Sequence edits to a minibinder against Plenodomus ribonuclease H

The target was ribonuclease H from Plenodomus.

Target sequence: MVFQVDGARRSNGYDNADGAAACVLLRRNRQPYLLWGRRLPNYPKPTNQRAELTAIVLALRNALLRDEELGIQTTLDITIESDSKYAIGYMTTWIHKWVQNGWINASGREVANQDLLEEAVDLEQRILDQNGEVEYKWIPRSQNVEADRYCNEVFETTSRSIL

Starting minibinder sequence: MIKGFWYIIIVFPDEEEAKEFLKAAREVYEEEFKDDPTFRLIQLRKAGKNRVRLIGGRDEDANKLMRRARERLRR

Co-folded model of the target and the binder:
Amino acid sequence: MVFQVDGARRSNGYDNADGAAACVLLRRNRQPYLLWGRRLPNYPKPTNQRAELTAIVLALRNALLRDEELGIQTTLDITIESDSKYAIGYMTTWIHKWVQNGWINASGREVANQDLLEEAVDLEQRILDQNGEVEYKWIPRSQNVEADRYCNEVFETTSRSIL
Amino acid sequence: MIKGFWYIIIVFPDEEEAKEFLKAAREVYEEEFKDDPTFRLIQLRKAGKNRVRLIGGRDEDANKLMRRARERLRR
């Protein structure tokens, strides 16, 4: 399964910020098949980093839910593509050190966004426990168009009608 | 503004399949979830010719309804 993810923060003209995250499951021909999104809660305060990490968590969660839906105990091979060097660097390099050292950064303080990083590690471990694997790949923004478009759509989503 | 809600877009090959899914999802909602006070459906509608938007109060709500609707269509 290949997911493209994006997260964004918007200023709302006040001291507040809005956050959104999206992930796009691609078909083999790289066309969108399923798109998930959510807005970030107001607390902790949305940041670009939190939005990008939320998008990764969203992809990992939906990968596990889709595997359960299909009822197949095959190898769950996940690729998560992101244009965030921060998110890719954290998931591929730093997170392994923090799990071992109890979530303490190089300055001796608690790692920022530990809550999201712990959730991502837990989800990744669940994939590994099913003999799956997760690959994180950086892509340029010009190749992340569908995830960016849907992330913007999540900001603009309003309740239109009730069934 | 809607915050904290979980939304799904499902992309179908054509408009007929999108309409069939929408009908099935509405039937499943009425039969299985309408009377469940813990299940919250915010939106279920067409989002273009071959797309359906599904918004739930939780990610499990939206995904659960999508799964059950797809099962109904598969027989």
């Amino acid at each position: 399964m290949v997911f493209q993810v994006d997260g964004a923060r918007r200023s709302n003209g006040y001291d507040n910020a809005d956050g959104a995250a999206a992930c796009v499951l691609l078909r083999r021909n790289r066309q969108p098949y399923l798109l998930w999104g959510r807005r970030l809660p107001n607390y902790p305060k949305p940041t670009n980093q939190r939005a990008e990490l939320t998008a990764i968590v969203l992809a990992l969660r939906n990968a596990l839910l889709r595997d359960e839906e299909l009822g197949i105990q095959t190898t769950l091979d996940i690729t998560i593509e992101s244009d965030s060097k921060y998110a890719i660097g954290y998931m591929t390099t730093w997170i392994h050190k923090w799990v071992q050292n109890g979530w303490i950064n190089a300055s001796g303080r608690e790692v920022a966004n530990q809550d999201l990083l712990e959730e991502a590690v837990d989800l990744e471990q669940r994939i590994l426990d099913q003999n799956g694997e997760v690959e994180y790949k950086w892509i340029p923004r010009s190749q992340n168009v569908e995830a960016d478009r849907y992330c913007n759509e999540v900001f603009e989503t309003t309740s239109r009608s009730i069934l | 503004m809607i915050k904290g809600f979980w939304y799904i877009i499902i992309v179908f090959p054509d408009e007929e399949e999108a309409k069939e899914f929408l009908k099935a999802a509405r039937e499943v909602y009425e039969e299985e979830f309408k009377d469940d006070p813990t299940f919250r459906l915010i939106q279920l509608r067409k989002a273009g010719k071959n797309r359906v938007r599904l918004i739930g109060g939780r990610d499990e709500d939206a995904n659960k309804l999508m799964r059950r609707a797809r099962e109904r269509l598969r027989r």

All structures and binding outcomes described here were computed by a model, and none was measured.

The first step made the edit Tyr29Ile in the binder's first helix, where the tyrosine had no lasting contact with the target. The variant ranked level with the starting design, which remained the baseline. Ile29 also stayed clear of the target, probably explaining the tolerance, although binder Tyr7 gained a hydrogen bond from its backbone to target Tyr150.

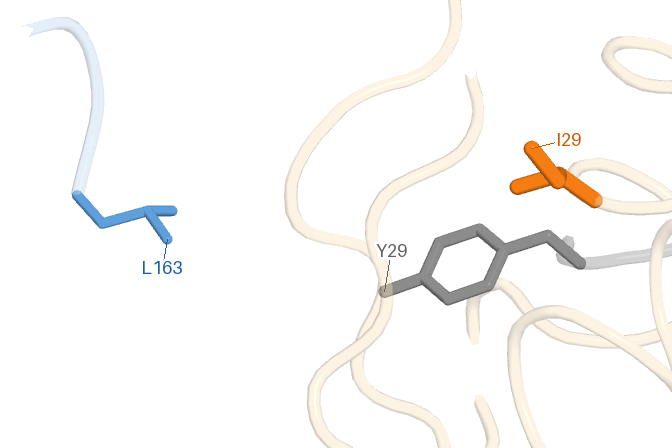
Tyr29Ile is shown with target Leu163, with the old side chain in gray, the new one in orange and target residues in blue. These views use one predicted model apiece and draw its polar contacts as dashes; the discussion ignores those that don't recur across predictions.

Step 2 combined Ile8Val and Arg53His. Ile8, in the binder's first strand, had rested against target Trp36, while Arg53, in the third strand, had only grazed target Glu153. The pair was predicted to bind worse and was dropped. Val8 merely brushed target Leu35 and Trp36, His53 kept the slight contact with Glu153, and binder Arg51 formed a salt bridge to that glutamate. The shorter valine may have covered the tryptophan too poorly, but the edits were not tested separately.

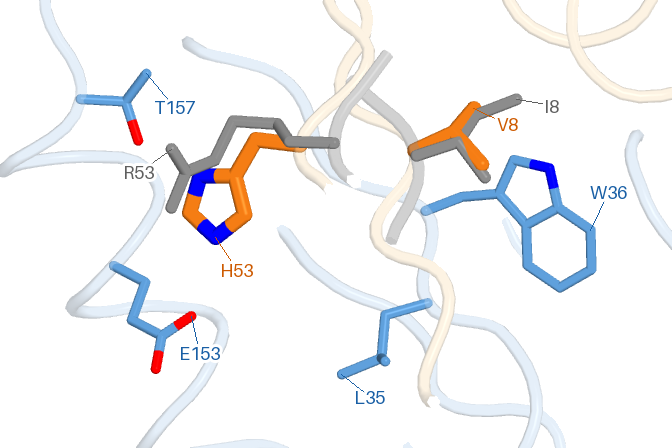
Ile8Val and Arg53His are shown with target Leu35, Trp36, Glu153 and Thr157.

Step 3 introduced Trp6Asp and Ile10Val into the first strand. Trp6 had lain against target Arg38 and Leu58, and Ile10 against target Leu34. This design ranked far better and became the baseline. The binder settled in a different position, with Asp6 lightly touching target Gly37 and Val10 still against Leu34. New salt bridges joined binder Asp59 to target Arg38 and binder Arg70 to target Glu69. Replacing a bulky ring with a small acid near the target's arginines may have allowed a closer fit, though neither edit could be credited alone.

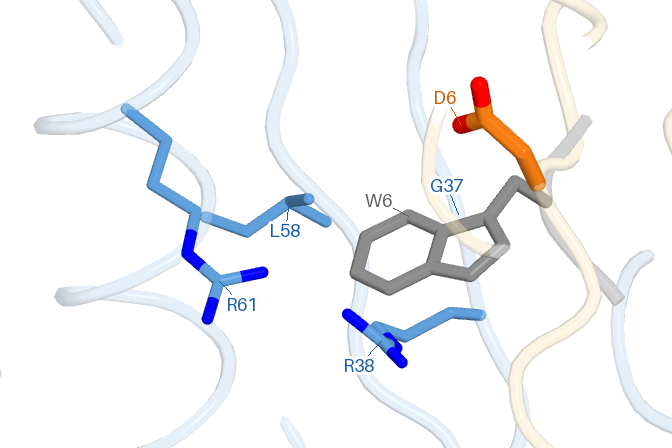
Trp6Asp is shown with target Gly37, Arg38, Leu58 and Arg61.

In step 4, Val10Met lengthened the side chain that met target Leu34. Predicted binding was essentially unchanged, and valine was retained. Methionine made the same contact, suggesting that this site accepted hydrophobic residues of differing size.

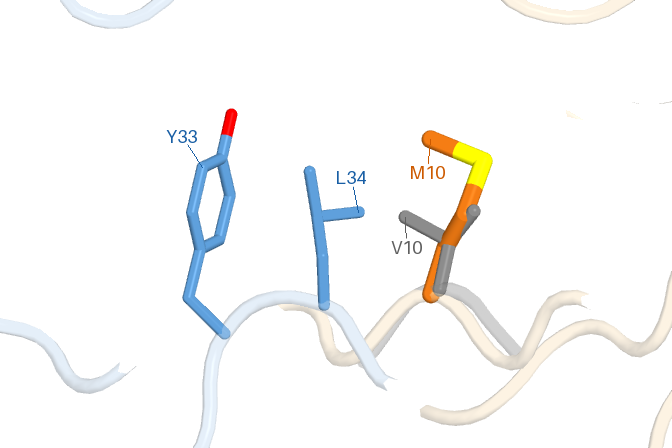
Val10Met is shown with target Tyr33 and Leu34.

Step 5 paired Val11Gly with Asp59His. Val11, in the first strand, had leaned on target Tyr33 and shared a backbone hydrogen bond with it, and loop residue Asp59 had formed the salt bridge to target Arg38. The variant ranked far worse and was discarded. The model could not place it reliably, so no new contacts could be assigned. Flexible glycine may have loosened the strand pairing, and histidine removed a complementary charge; either could have contributed.

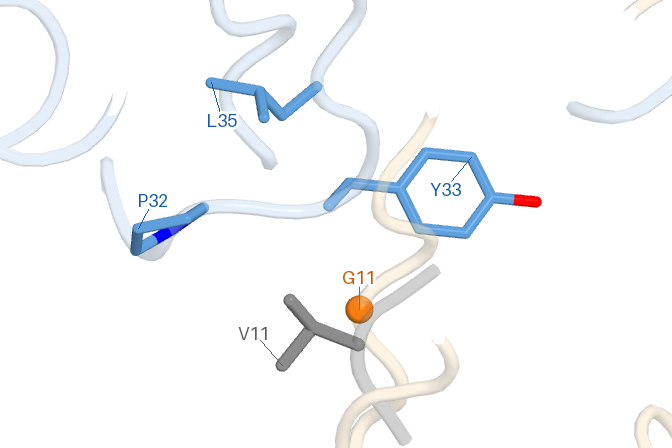
Val11Gly is shown with target Pro32, Tyr33 and Leu35.

Step 6 tested Arg67Ala in the second helix, where the arginine had lain against target Glu69. The design was predicted to bind far worse, so Arg67 stayed. Alanine hardly reached Glu69, although binder Lys64 now contacted it. The binder also lost the Arg70 salt bridge to Glu69, the Asn63 hydrogen bond to target Trp36 and the packing of Val11 against target Tyr33. The long, basic side chain probably helped seat the whole helix beside the glutamate.

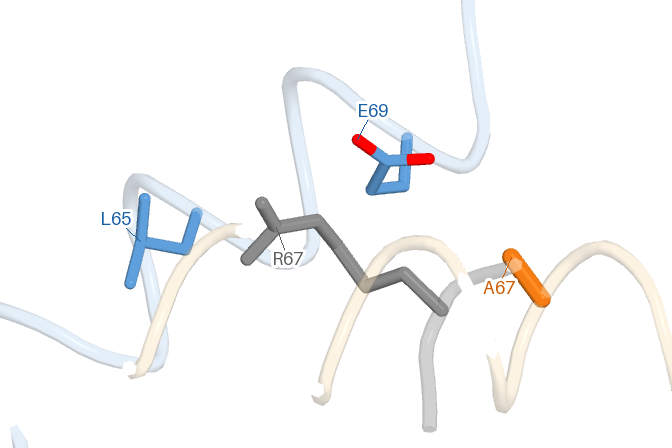
Arg67Ala is shown with target Leu65 and Glu69.

Tyr7Ser and Ile55Val made up step 7. Tyr7, in the first strand, had paired through its backbone with target Gly37 and rested against that residue and target Thr157. Ile55, in the third strand, had skimmed target Thr157 and Ile162. Together the edits ranked worse, and neither was kept. Ser7 preserved the pairing and hydrogen-bonded to target Tyr150 but lost the ring's packing. Val55 made no sustained contact, and binder Asn63 lost its bond to target Trp36. The new polar contacts apparently did not compensate for these losses.

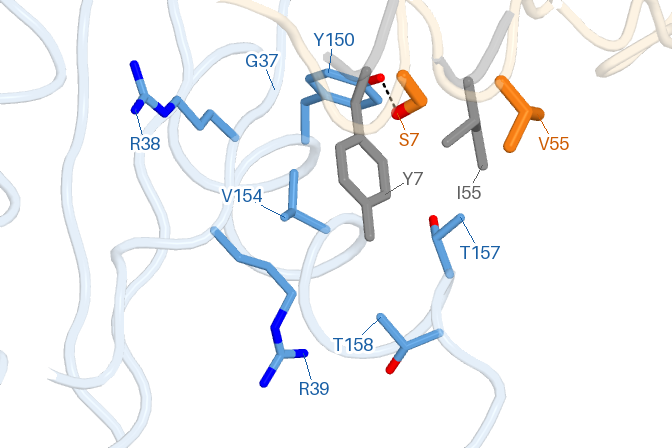
Tyr7Ser and Ile55Val are shown with target Gly37, Tyr150, Thr157 and neighboring residues.

Step 8 changed two loop residues through Lys3Ala and Glu60Asp. Lys3 had no persistent target contact in the baseline, and Glu60 only brushed target Arg61 and Leu65. The result ranked far worse and was set aside. The binder moved, leaving Ala3 just within reach of target Arg39, Leu40 and Asn42, and Asp60 without a regular partner. Binder Tyr7 and Arg51 gained contacts with target Tyr150, while Asn63 lost its bond to target Trp36 and Arg67 its contact with target Glu69. The edited residues' own contacts did not explain so large a decline.

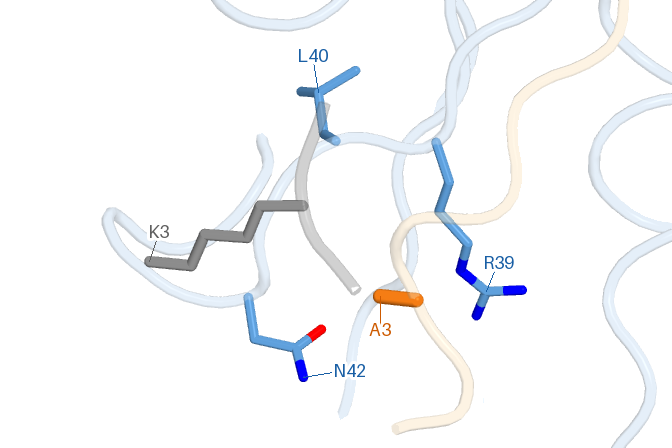
Lys3Ala is shown with target Arg39, Leu40 and Asn42, with the old binder superimposed on the new pose.

Step 9 made the edit Phe5Pro in the loop preceding the first strand, where phenylalanine had lightly contacted target Gly37 and Arg38. The design was predicted to bind better and was adopted as the baseline. Pro5 touched the same residues just as lightly, but the binder's backbone gained hydrogen bonds from Ile2 to target Glu119 and from Tyr7 to target Tyr150. Proline restricts backbone rotation and may have steadied the N-terminal segment in a useful orientation.

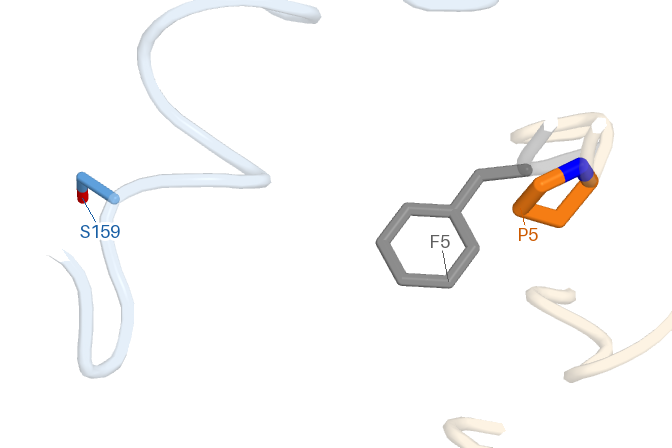
Phe5Pro is shown with target Ser159.

Step 10 applied Ile55Val alone, at a residue that now grazed only target Thr157. The ranking did not change appreciably, and the baseline was kept. Val55 had no consistent target contact, so the isoleucine's contribution was probably minor. This pointed to Tyr7Ser as the likelier cause of the decline in step 7, although the baseline had since changed.

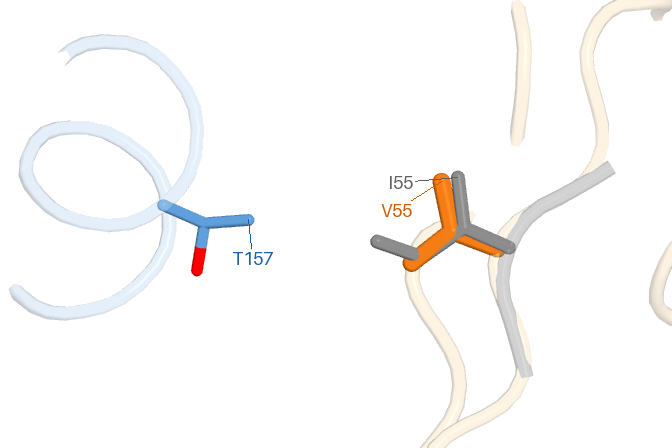
Ile55Val is shown with target Thr157.

In step 11, Ile8Gln replaced the side chain lying against target Trp36. The variant was predicted to bind far worse and was not carried forward. Glutamine still met the tryptophan, but the bond from binder Ile2 to target Glu119 and the salt bridge from binder Arg70 to target Glu69 disappeared. A polar amide is costly to bury without hydrogen-bonding partners and probably suited this aromatic surface poorly.

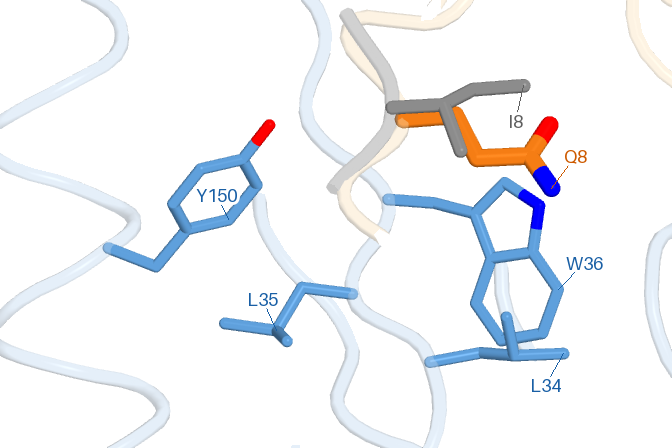
Ile8Gln is shown with target Leu34, Leu35, Trp36 and Tyr150.

Step 12 combined Lys3Val and Gly4Tyr in the N-terminal loop. In the current baseline, both original residues hydrogen-bonded to target Arg38 through their backbones. The pair ranked far worse and was rejected. The binder changed position, with Tyr4 against target Arg39 and Val3 making no stable contact. Binder Met1 lost its bond to target Glu119, and binder Ile2 left target Val57 and Leu58. The loop may have needed a backbone shape available to glycine, but the valine could also have been responsible.

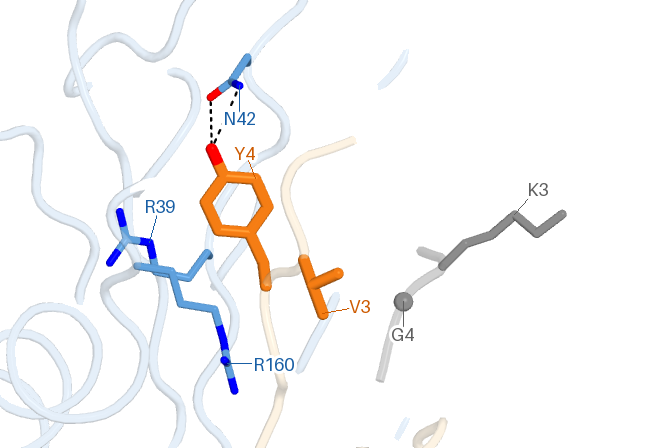
Gly4Tyr and Lys3Val are shown with target Arg39, Asn42 and Arg160, with the old binder overlaid on the new pose.

Step 13 introduced Asp6Arg and Val11Ala. By this point Asp6 contacted target Trp36 and formed salt bridges with target Arg38 and Arg61. Val11 lay against target Pro32 and Tyr33, and its backbone bonded to Tyr33 and target Arg27. Predicted binding was far worse, and the baseline stood. No trustworthy arrangement of the complex emerged. Charge repulsion at position 6 and reduced packing at position 11 were both plausible causes.

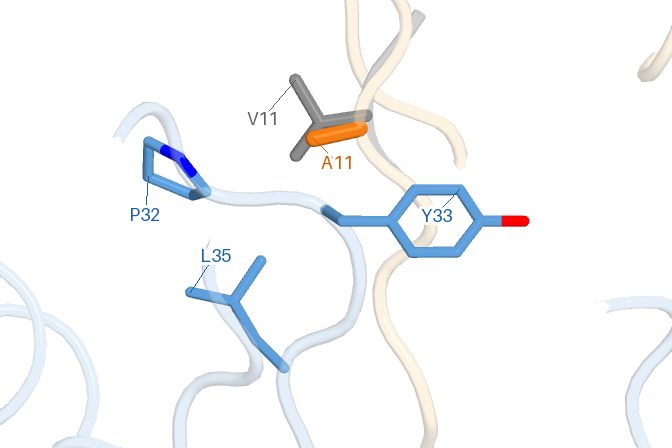
Val11Ala is shown with target Pro32, Tyr33 and Leu35.

Step 14 reversed a charge in the third strand with Arg51Glu, where the arginine had formed a salt bridge to target Glu146. This design ranked far worse, so arginine was retained. Glu51 formed a salt bridge with target Arg149, and both touched and hydrogen-bonded to target Tyr150. The binder was displaced, however. Its Asp6 gained contacts along target Gly37 to Arg39 but lost the salt bridge to Arg38, and the backbone bonds from Met1 to target Glu119 and Tyr7 to Tyr150 were lost. The new charge pairing seemed to favor a placement that suited the rest of the interface less well.

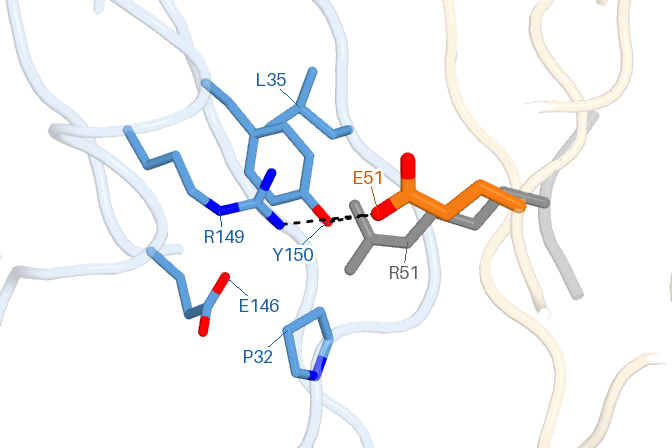
Arg51Glu is shown with target Glu146, Arg149, Tyr150 and nearby residues.

Step 15 tested Asp6Tyr, replacing the acid that touched target Trp36 and bridged to target Arg38 and Arg61. The variant was predicted to bind worse and was not kept. Tyr6 rested against target Trp36 and Leu58 and hydrogen-bonded to target Asn62, while binder Asp59 gained a salt bridge to Arg61. Binder Met1 and Ile2 lost their bonds to target Glu119, and Ile2 moved off target Val57. Consistent with steps 3 and 13, a small acid appeared to suit this basic patch better than a large side chain.

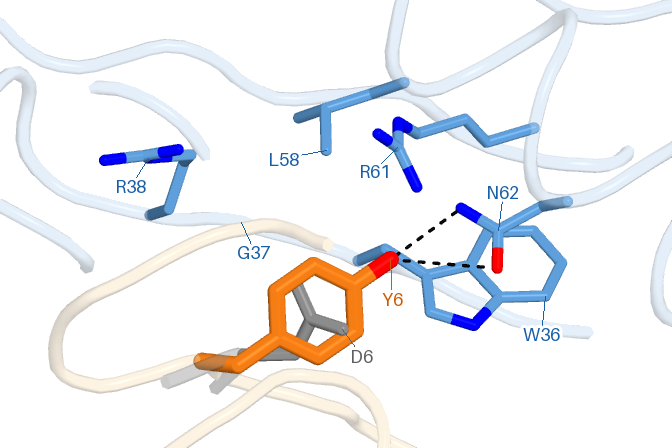
Asp6Tyr is shown with target Trp36, Arg38, Leu58, Arg61 and Asn62.

Step 16 made the edit Ile8Leu at the residue facing target Trp36. The design ranked better and became the baseline. Leu8 kept the tryptophan contact, and its backbone hydrogen-bonded to target Tyr150. Binder Asp6 now lay against target Arg38 and binder Asp59 bridged to target Arg61, although Ile2 lost its bond to target Glu119. Leucine preserved the size and hydrophobicity of isoleucine, and its branching farther from the backbone may have let the strand sit more closely.

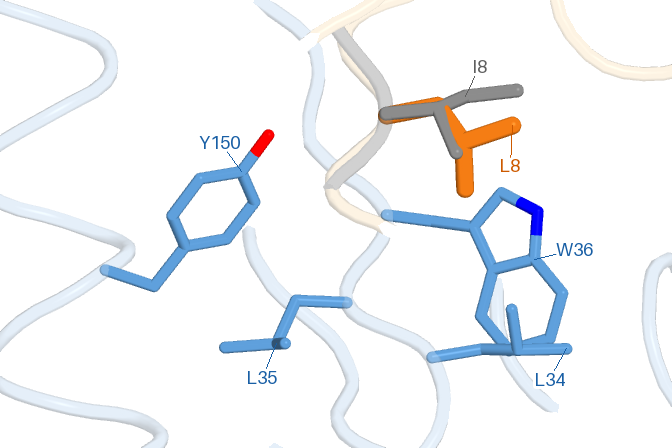
Ile8Leu is shown with target Leu34, Leu35, Trp36 and Tyr150.

This design was the best overall. It carried Phe5Pro, Trp6Asp, Ile8Leu and Ile10Val, ranked far better than the starting design, and had a confidently predicted interface.

Final minibinder sequence: MIKGPDYLIVVFPDEEEAKEFLKAAREVYEEEFKDDPTFRLIQLRKAGKNRVRLIGGRDEDANKLMRRARERLRR

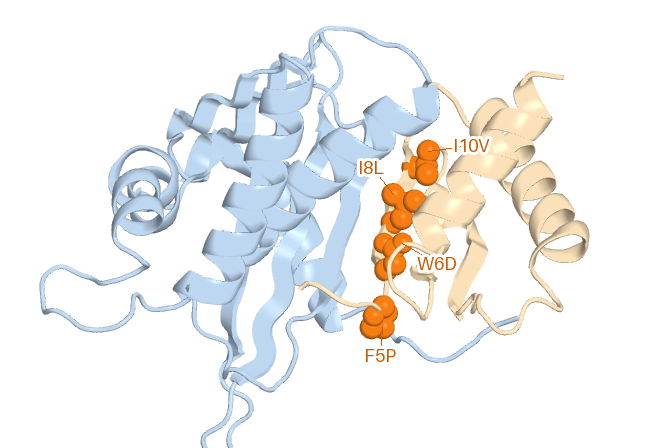
The final complex is shown with the target in pale blue, the binder in pale orange and side chains that differ from the start as orange spheres.

Overall, the predictions favored a binder strand paired along target Tyr33 to Gly37 through the backbones of Tyr7, Ile9 and Val11. Along that strand they favored leucine at position 8 against target Trp36, a hydrophobic residue at position 10 against target Leu34, and probably a large ring at position 7 against target Val154 and Thr157. Proline was preferred to phenylalanine at position 5, in a loop that placed binder Ile2 against target Val57 and Leu58. Charge preferences were local: acids at binder positions 6 and 59 faced the target's Arg38 and Arg61 patch, while arginines at 51 and 67 suited target Glu146 and Glu69. Binder Ile42 also paired with target Ile162, a contact no edit tested.

The predictions disfavored glutamine at position 8, tyrosine at 6, glutamate at 51 and alanine at 67. Shrinking Val11 or altering Lys3 and Gly4 also appeared risky, though only on evidence from paired edits. New hydrogen bonds or salt bridges did not raise predicted affinity in the variants that also lost established packing or shifted the binder unfavorably, so the model favored side chains that suited their local partners while keeping the strand, N-terminal loop and second helix seated together.